Engineer: How does a nanobody grip a largely helical surface where greasy side chains sit among acids and bases, without leaving polar groups buried and unpaired? The target is an antitoxin VbhA domain-containing protein from Mesorhizobium.

Target sequence: MSVTDQALRYGILSAKELALLSRAFDTACRQRLVDDHSLEAEIIAEEIVAAYRHGVRSEDELIKAAGTSSHIG

Starting nanobody: QVQLQESGGGLVQPGGSLRLSCAASGSTSSISAMGWYRQVPGKERELVATIFSDGGTLFADSARGRFTISRGNAKNTVYLQMNNLKPEDTAVYYCWSLLSWFSGALTWGQGTQVTVSS

In silico complex, binder last:
């Protein structure tokens, strides 16, 4: 399930915020050399959506929140 | 890549109905959701309705009860049926699609104007 699919189901309605989450996901995957179709990518997506649910709104901080899983790039 | 073509917009009187269509073409087998946003000039796009590949739907509060969203079977076409239209429904309506395993970026259509006026 993509980061945007999870965000929509959570109730994020703003196209601007969906784009923010998608950019953070792409950057996090790229920085960690994670295939965006992998289990690791799904974990990154879940972590980004969870950070957003807890009030994180900065793209940089969303990317950092996805770093809590110790994935090696 | 996915290409989207909207149709069905136009001018209607308050209380009227319109049916918007969005046809997806290209690499459509991985589409996990499609839907509609709308935009009033000077404001951000707002969600109107979503239909997921599993059949789930979401609606903005302003649309709930008046609009329905449905999918054509094998054609990757979605329809937005808009009933009891009000002047505040006046906007450009954008179709969008979402791929299942990519970045989750939305692909947007060109938009179709809906105008509700006496």
């Amino acid at each position: 399930m993509s980061v945007t699919d999870q965000a929509l189901r959570y109730g994020i309605l703003s196209a601007k915020e969906l784009a923010l989450l998608s950019r953070a996901f792409d950057t996090a995957c790229r920085q960690r050399l994670v295939d965006d179709h992998s289990l690791e990518a799904e974990i990154i997506a879940e972590e980004i959506v969870a950070a957003y649910r807890h009030g994180v709104r900065s793209e940089d901080e969303l990317i950092k929140a996805a770093g809590t899983s110790s994935h090696i790039g | 890549q996915v290409q989207l073509q909207e149709s069905g917009g136009g001018l209607v009187q308050p209380g009227g109905s319109l049916r918007l269509s969005c046809a997806a073409s290209g690499s459509t087998s991985s589409i996990s959701a499609m839907g509609w946003y709308r935009q009033v000039p000077g404001k951000e796009r707002e969600l109107v309705a979503t239909i997921f590949s599993d059949g789930g739907t979401l609606f903005a509060d302003s649309a709930r009860g008046r609009f329905t969203i449905s999918r054509g079977n094998a054609k990757n076409t979605v329809y937005l049926q808009m009933n009891n239209l009000k002047p505040e429904d006046t906007a450009v309506y954008y179709c969008w699609s979402l791929l299942s395993w990519f970045s989750g970026a939305l692909t947007w259509g060109q938009g179709t104007q809906v105008t509700v006026s006496s």

Analyst: It has to match shape and charge patch by patch. All structures and outcomes here are computed, not measured. Numbering runs sequentially along each chain, with no antibody scheme, and residues are the binder's unless I call them the target's.

Engineer: True or false: with F102L, the binder no longer holds the target as well as the starting design.

Analyst: True, predicted binding is weaker. In CDR3, F102 only grazes target S2, F25 and D36. With leucine there is no reliable pose, so contacts cannot explain the loss.

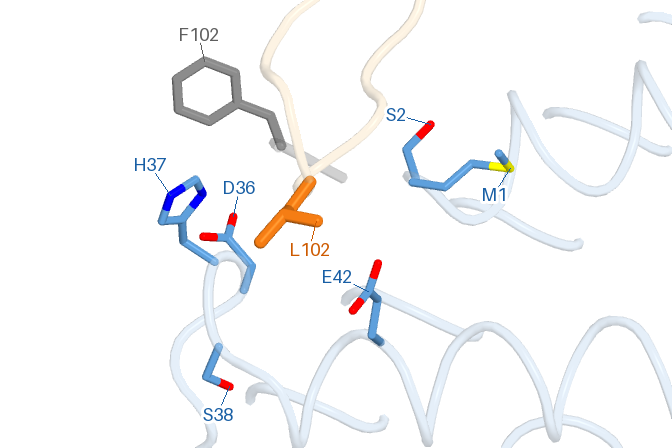
F102L on the earlier pose near target S2, D36 and H37, with the old side chain gray, the new orange and target residues blue. These views use one predicted model apiece and draw its polar contacts as dashes; the description keeps to bonds found in a majority of the models.

Engineer: Should G56D+L98T+W101R+F102L be avoided?

Analyst: No, it boosts predicted binding and becomes the working design. D56 gives CDR2 a second salt bridge to target R9. T98 keeps target T4 but releases D5, while R101 only skims target H37, where tryptophan rested. L102 now nestles against target F25, H37, A41 and E42, with a backbone hydrogen bond to target V3. No substitution earns sole credit, but leucine's value apparently depends on context.

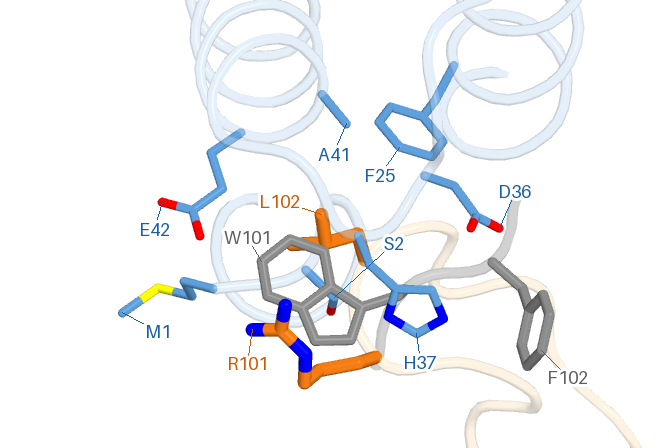
F102L and W101R near target F25, H37 and E42, with the old binder laid onto the new pose.

Engineer: I'm curious whether S32G+D54Y leaves the target bound more firmly than the working design does.

Analyst: No, less firmly in the model. CDR1's S32 loses its hydrogen bond to target D5, and CDR2's D54 its salt bridge to target R9. Neither replacement makes steady contact, so either loss could matter.

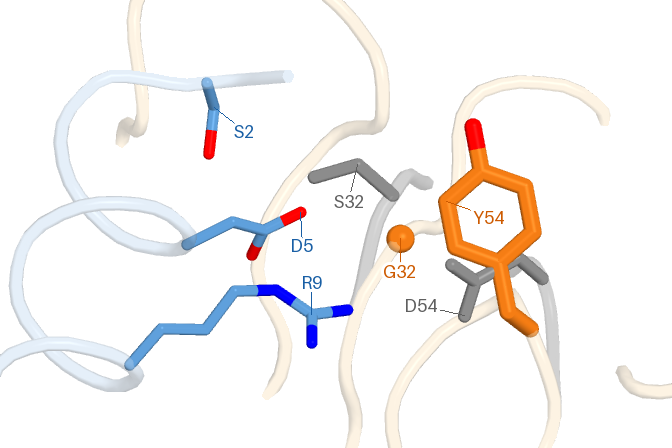
S32G and D54Y near target D5 and R9.

Engineer: True or false: D56S+L58K+S103Y+L106I weakens binding.

Analyst: True, predicted binding falls sharply, with no trustworthy pose. The original residues bridged to target R9, lay against target L8, F25 and L18, and bonded through the backbone to target S22. The blame cannot be divided.

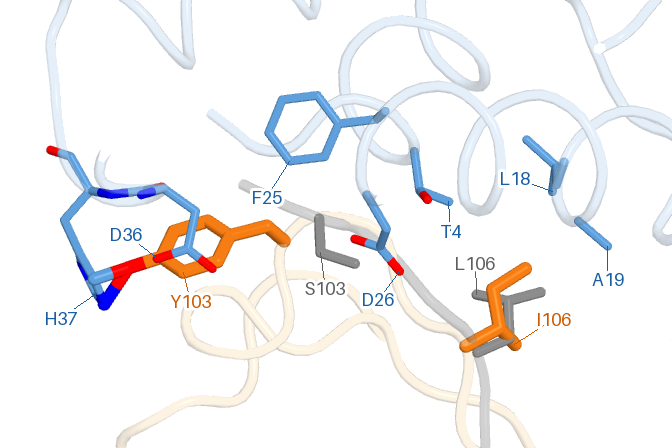
S103Y and L106I near target L18, F25 and D26.

Engineer: Should R101H be avoided?

Analyst: Not necessarily; it is predicted to be neutral. Histidine leans on target H37, which arginine only brushed, while A105 loses its backbone bond to target S22. These may offset each other. R101 stays.

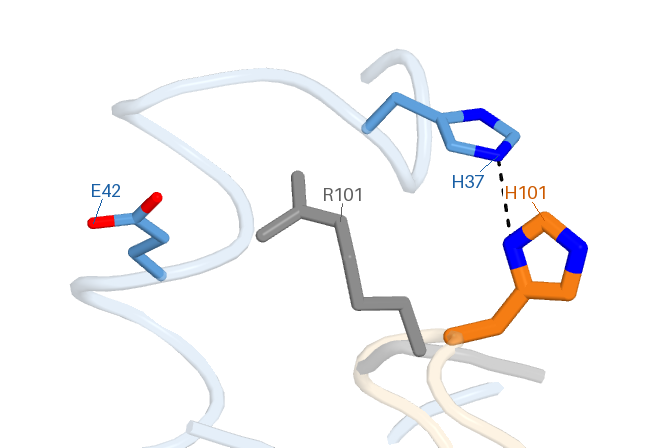
R101H near target H37 and E42.

Engineer: Does G104T give a firmer hold?

Analyst: No, a weaker one is expected, and the pose is uncertain. G104's backbone hydrogen-bonds to target T4. A branched side chain may crowd that approach or resist a conformation glycine allows.

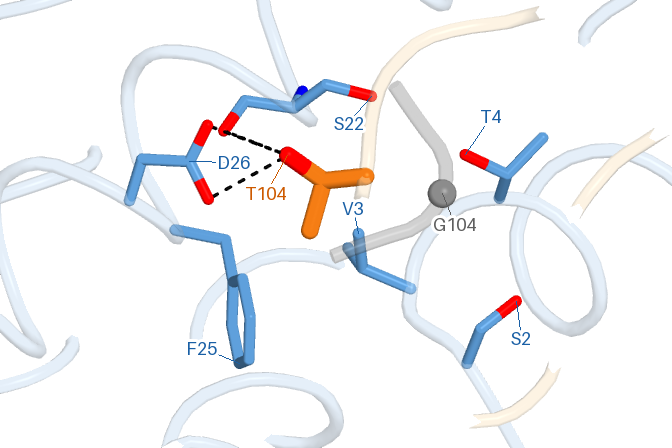
G104T near target T4, S22 and F25.

Engineer: True or false: S103D+G104R binds less well than the working design.

Analyst: True, far less well by prediction, with no dependable pose. The original pair bonds through its backbone to target S22 and T4, and S103 touches target F25. Charged side chains plausibly fit this close approach poorly.

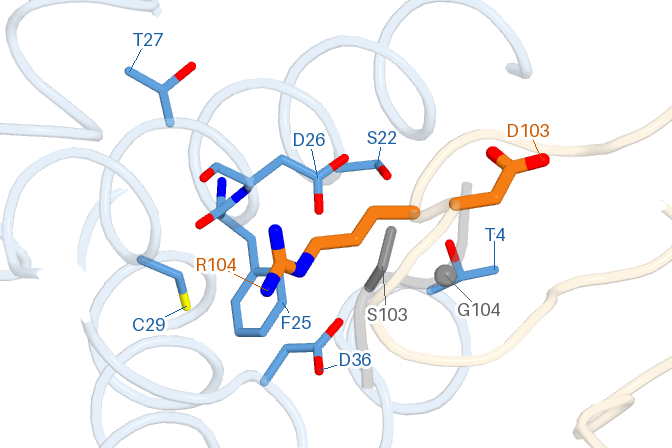
S103D and G104R on the earlier pose, near target T4, S22 and F25.

Engineer: Should A33L+L58Q be avoided?

Analyst: No, computed binding improves, and both carry forward. In CDR1, L33 reaches target D5, which alanine scarcely met, although S32 loses its bond there. Q58 trades leucine's nonpolar contact with target L8 for a hydrogen bond to that residue's backbone. Either could drive the gain.

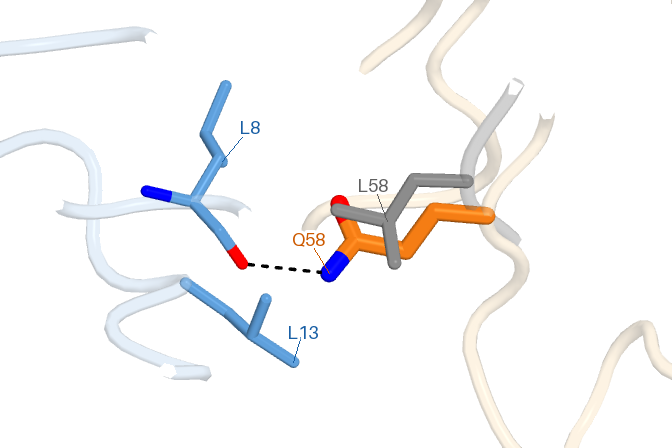
L58Q near target L8 and L13.

Engineer: I'm curious whether L102E tightens the grip.

Analyst: No, the predicted grip loosens. Leucine's contacts with target F25, A41 and E42 vanish, along with the backbone bond to target V3. Glutamate merely grazes target D36. An acid probably suits neither the aromatic ring nor the neighboring acids.

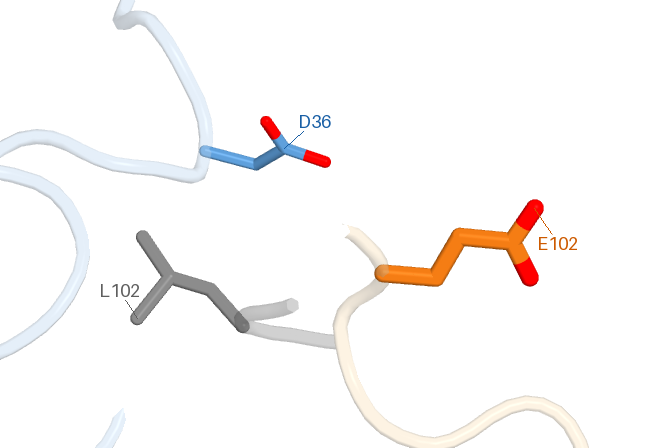
L102E near target D36, with the old binder laid onto the new pose.

Engineer: True or false: Q58K+L102W costs binding.

Analyst: True, the predicted loss is large. K58 lies against target L13, giving up the bond to target L8. W102 touches target S2 and F25 but loses target V3, A41 and E42. The indole may be too bulky, though lysine could share the blame.

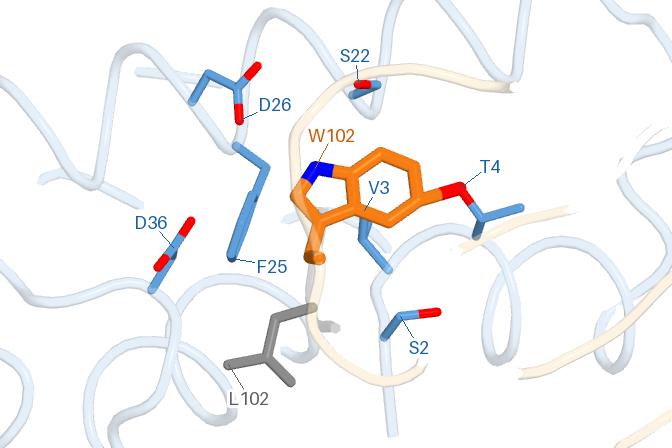
L102W near target S2, V3 and F25.

Engineer: Should D56Q be avoided?

Analyst: Not necessarily; predicted binding is about the same. The salt bridge to target R9 becomes a glancing touch, suggesting this second acid is dispensable while D54 remains. The working design keeps D56.

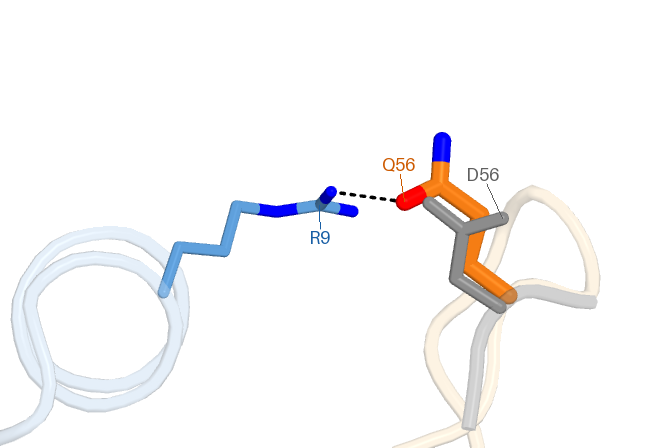
D56Q near target R9.

Engineer: Is the target held more firmly with T50K+D56F+Q58W+G104I?

Analyst: No, much less firmly in the model, and no credible pose emerges. T50 hardly met target L8, but the other three made polar links to target R9, L8 and T4. Added bulk may disrupt several sites at once.

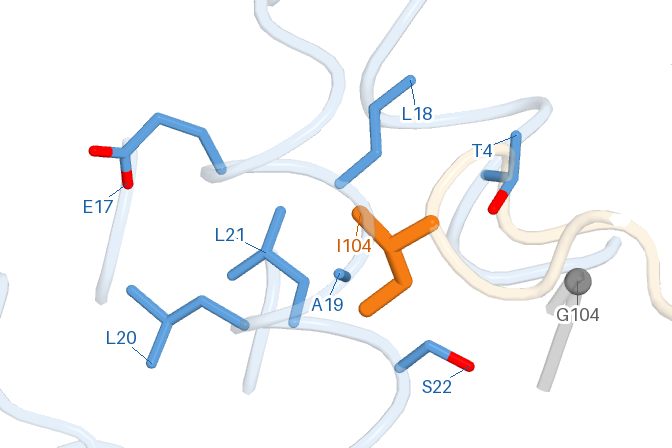
G104I on the earlier pose, near target T4, L18 and S22.

Engineer: True or false: T98L, restoring the starting residue, weakens binding.

Analyst: True, predicted binding drops steeply and the pose is unresolved. T98 sits against target T4. Leucine touched target T4 and D5 in the starting design, so perhaps the remodelled interface no longer has room for it.

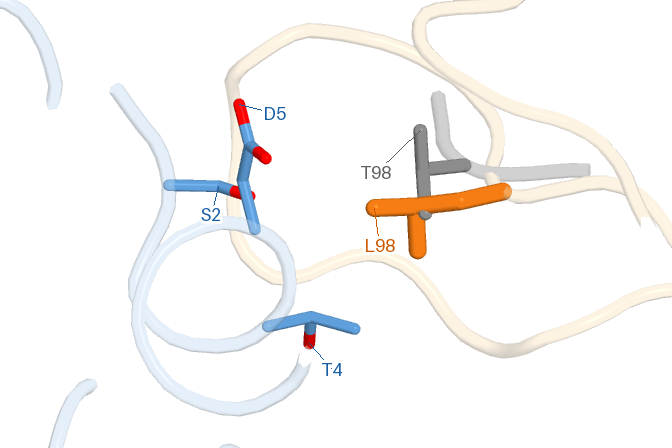
T98L near target T4 and D5.

Engineer: Should L106I be avoided?

Analyst: No, it strengthens predicted binding and joins the working design. Leucine only skimmed target T4 and L18, whereas isoleucine settles against target L18. Branching nearer the backbone seems to fit this nonpolar patch, a benefit the earlier combination did not reveal.

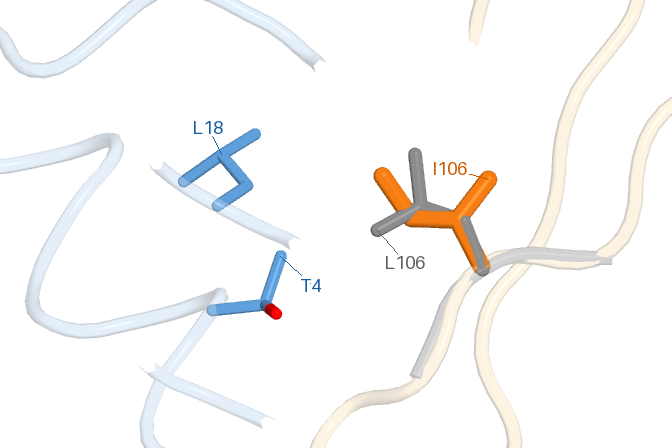
L106I near target T4 and L18.

Engineer: I'm curious whether F52G+D56Y improves the hold.

Analyst: No, the computed hold is far weaker. F52 spanned target D5, L8 and R9, and glycine makes no steady contact. Y56 just brushes target D5, and both salt bridges to target R9 disappear. The ring may help position that arginine, though its role is not isolated.

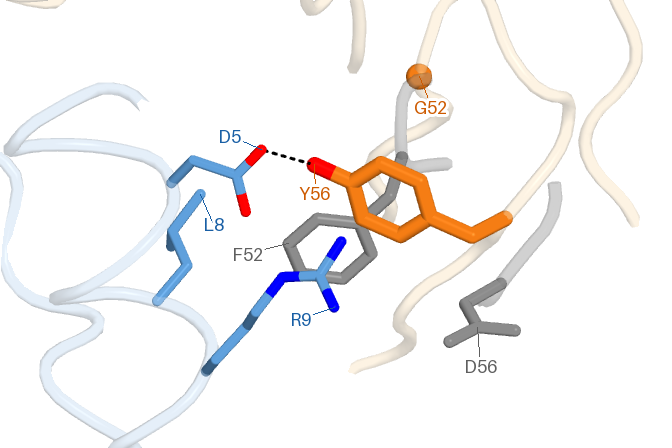
F52G and D56Y near target D5, L8 and R9.

Engineer: True or false: L33S+R101Y binds less well.

Analyst: True, by a wide predicted margin. S33 and S32 hydrogen-bond to target D5, replacing leucine's packing. R101, which by now forms a salt bridge with target D36, gives way to a tyrosine against target H37. The new bonds apparently cannot repay the lost packing or charge pairing.

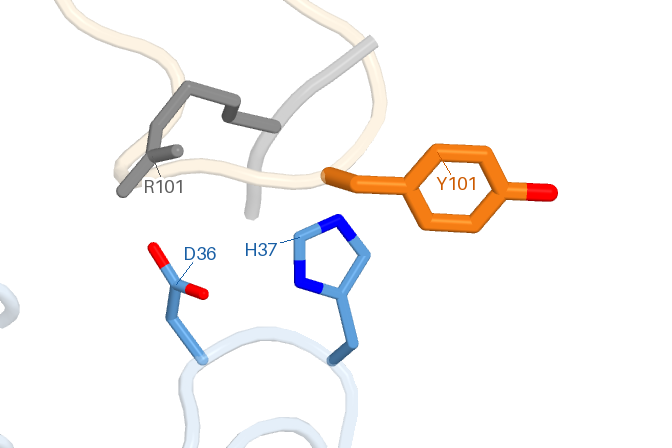
R101Y near target D36 and H37.

Engineer: Should L33I+F52W+D56G+L102F be avoided?

Analyst: Yes, predicted binding drops greatly. I33, W52 and F102 retain their predecessors' contacts, with W52 adding a hydrogen bond to target D5 and F102 reaching target M1 and H37. However, D54 and position 56 both lose their salt bridges to target R9, which may outweigh those additions.

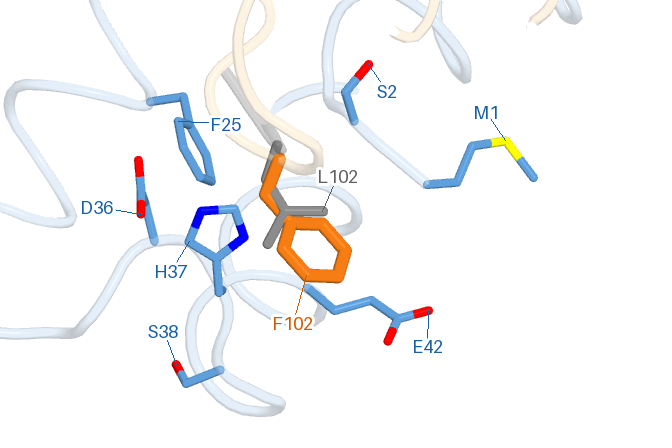
L102F near target M1, F25 and H37.

Engineer: Does L99G leave the target more firmly bound?

Analyst: Yes, more firmly by prediction, so it is kept. Neither residue steadily touches the target, so direct contacts don't explain it. I106 gains contact with target T4, perhaps because glycine lets CDR3 settle differently.

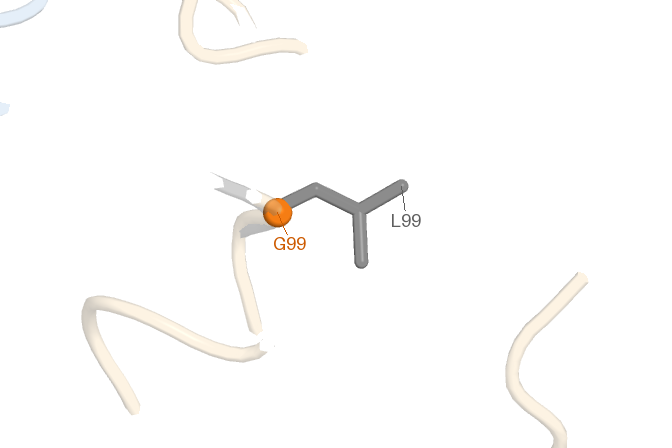
L99G, with no target residue close enough to draw.

Engineer: Which design is best overall?

Analyst: That one, carrying A33L+G56D+L58Q+L98T+L99G+W101R+F102L+L106I. It is predicted to bind far better than the start, with a confidently modelled interface.

Final sequence: QVQLQESGGGLVQPGGSLRLSCAASGSTSSISLMGWYRQVPGKERELVATIFSDGDTQFADSARGRFTISRGNAKNTVYLQMNNLKPEDTAVYYCWSTGSRLSGAITWGQGTQVTVSS

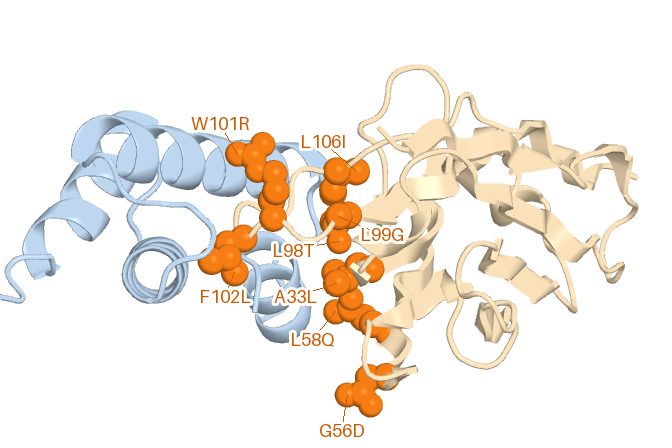
The final complex, with the target pale blue, the binder pale orange and side chains that differ from the start as orange spheres.

Engineer: So what does this target want from a binder?

Analyst: Around target D5, L8 and R9, the predictions favor F52's ring and D54's acid, flanked by nonpolar L33 and hydrogen-bonding Q58. Position 56 accepts glutamine as well as aspartate. Framework Y37, L47 and W108 cover target L13 and A15, and W96 meets target L8, though none was varied.

In CDR3, they favor compact T98 against target T4, glycine at 99, leucine at 102 against target F25, and isoleucine at 106 against target L18. Small S103 and G104 appear to let the backbone bond to target S22 and T4. R101 ends up paired with target D26 and D36, although histidine did as well earlier.

They argue against an acid at 102, a larger residue at 104, leucine at 98 in this setting, and combinations that leave target R9 without an acidic partner.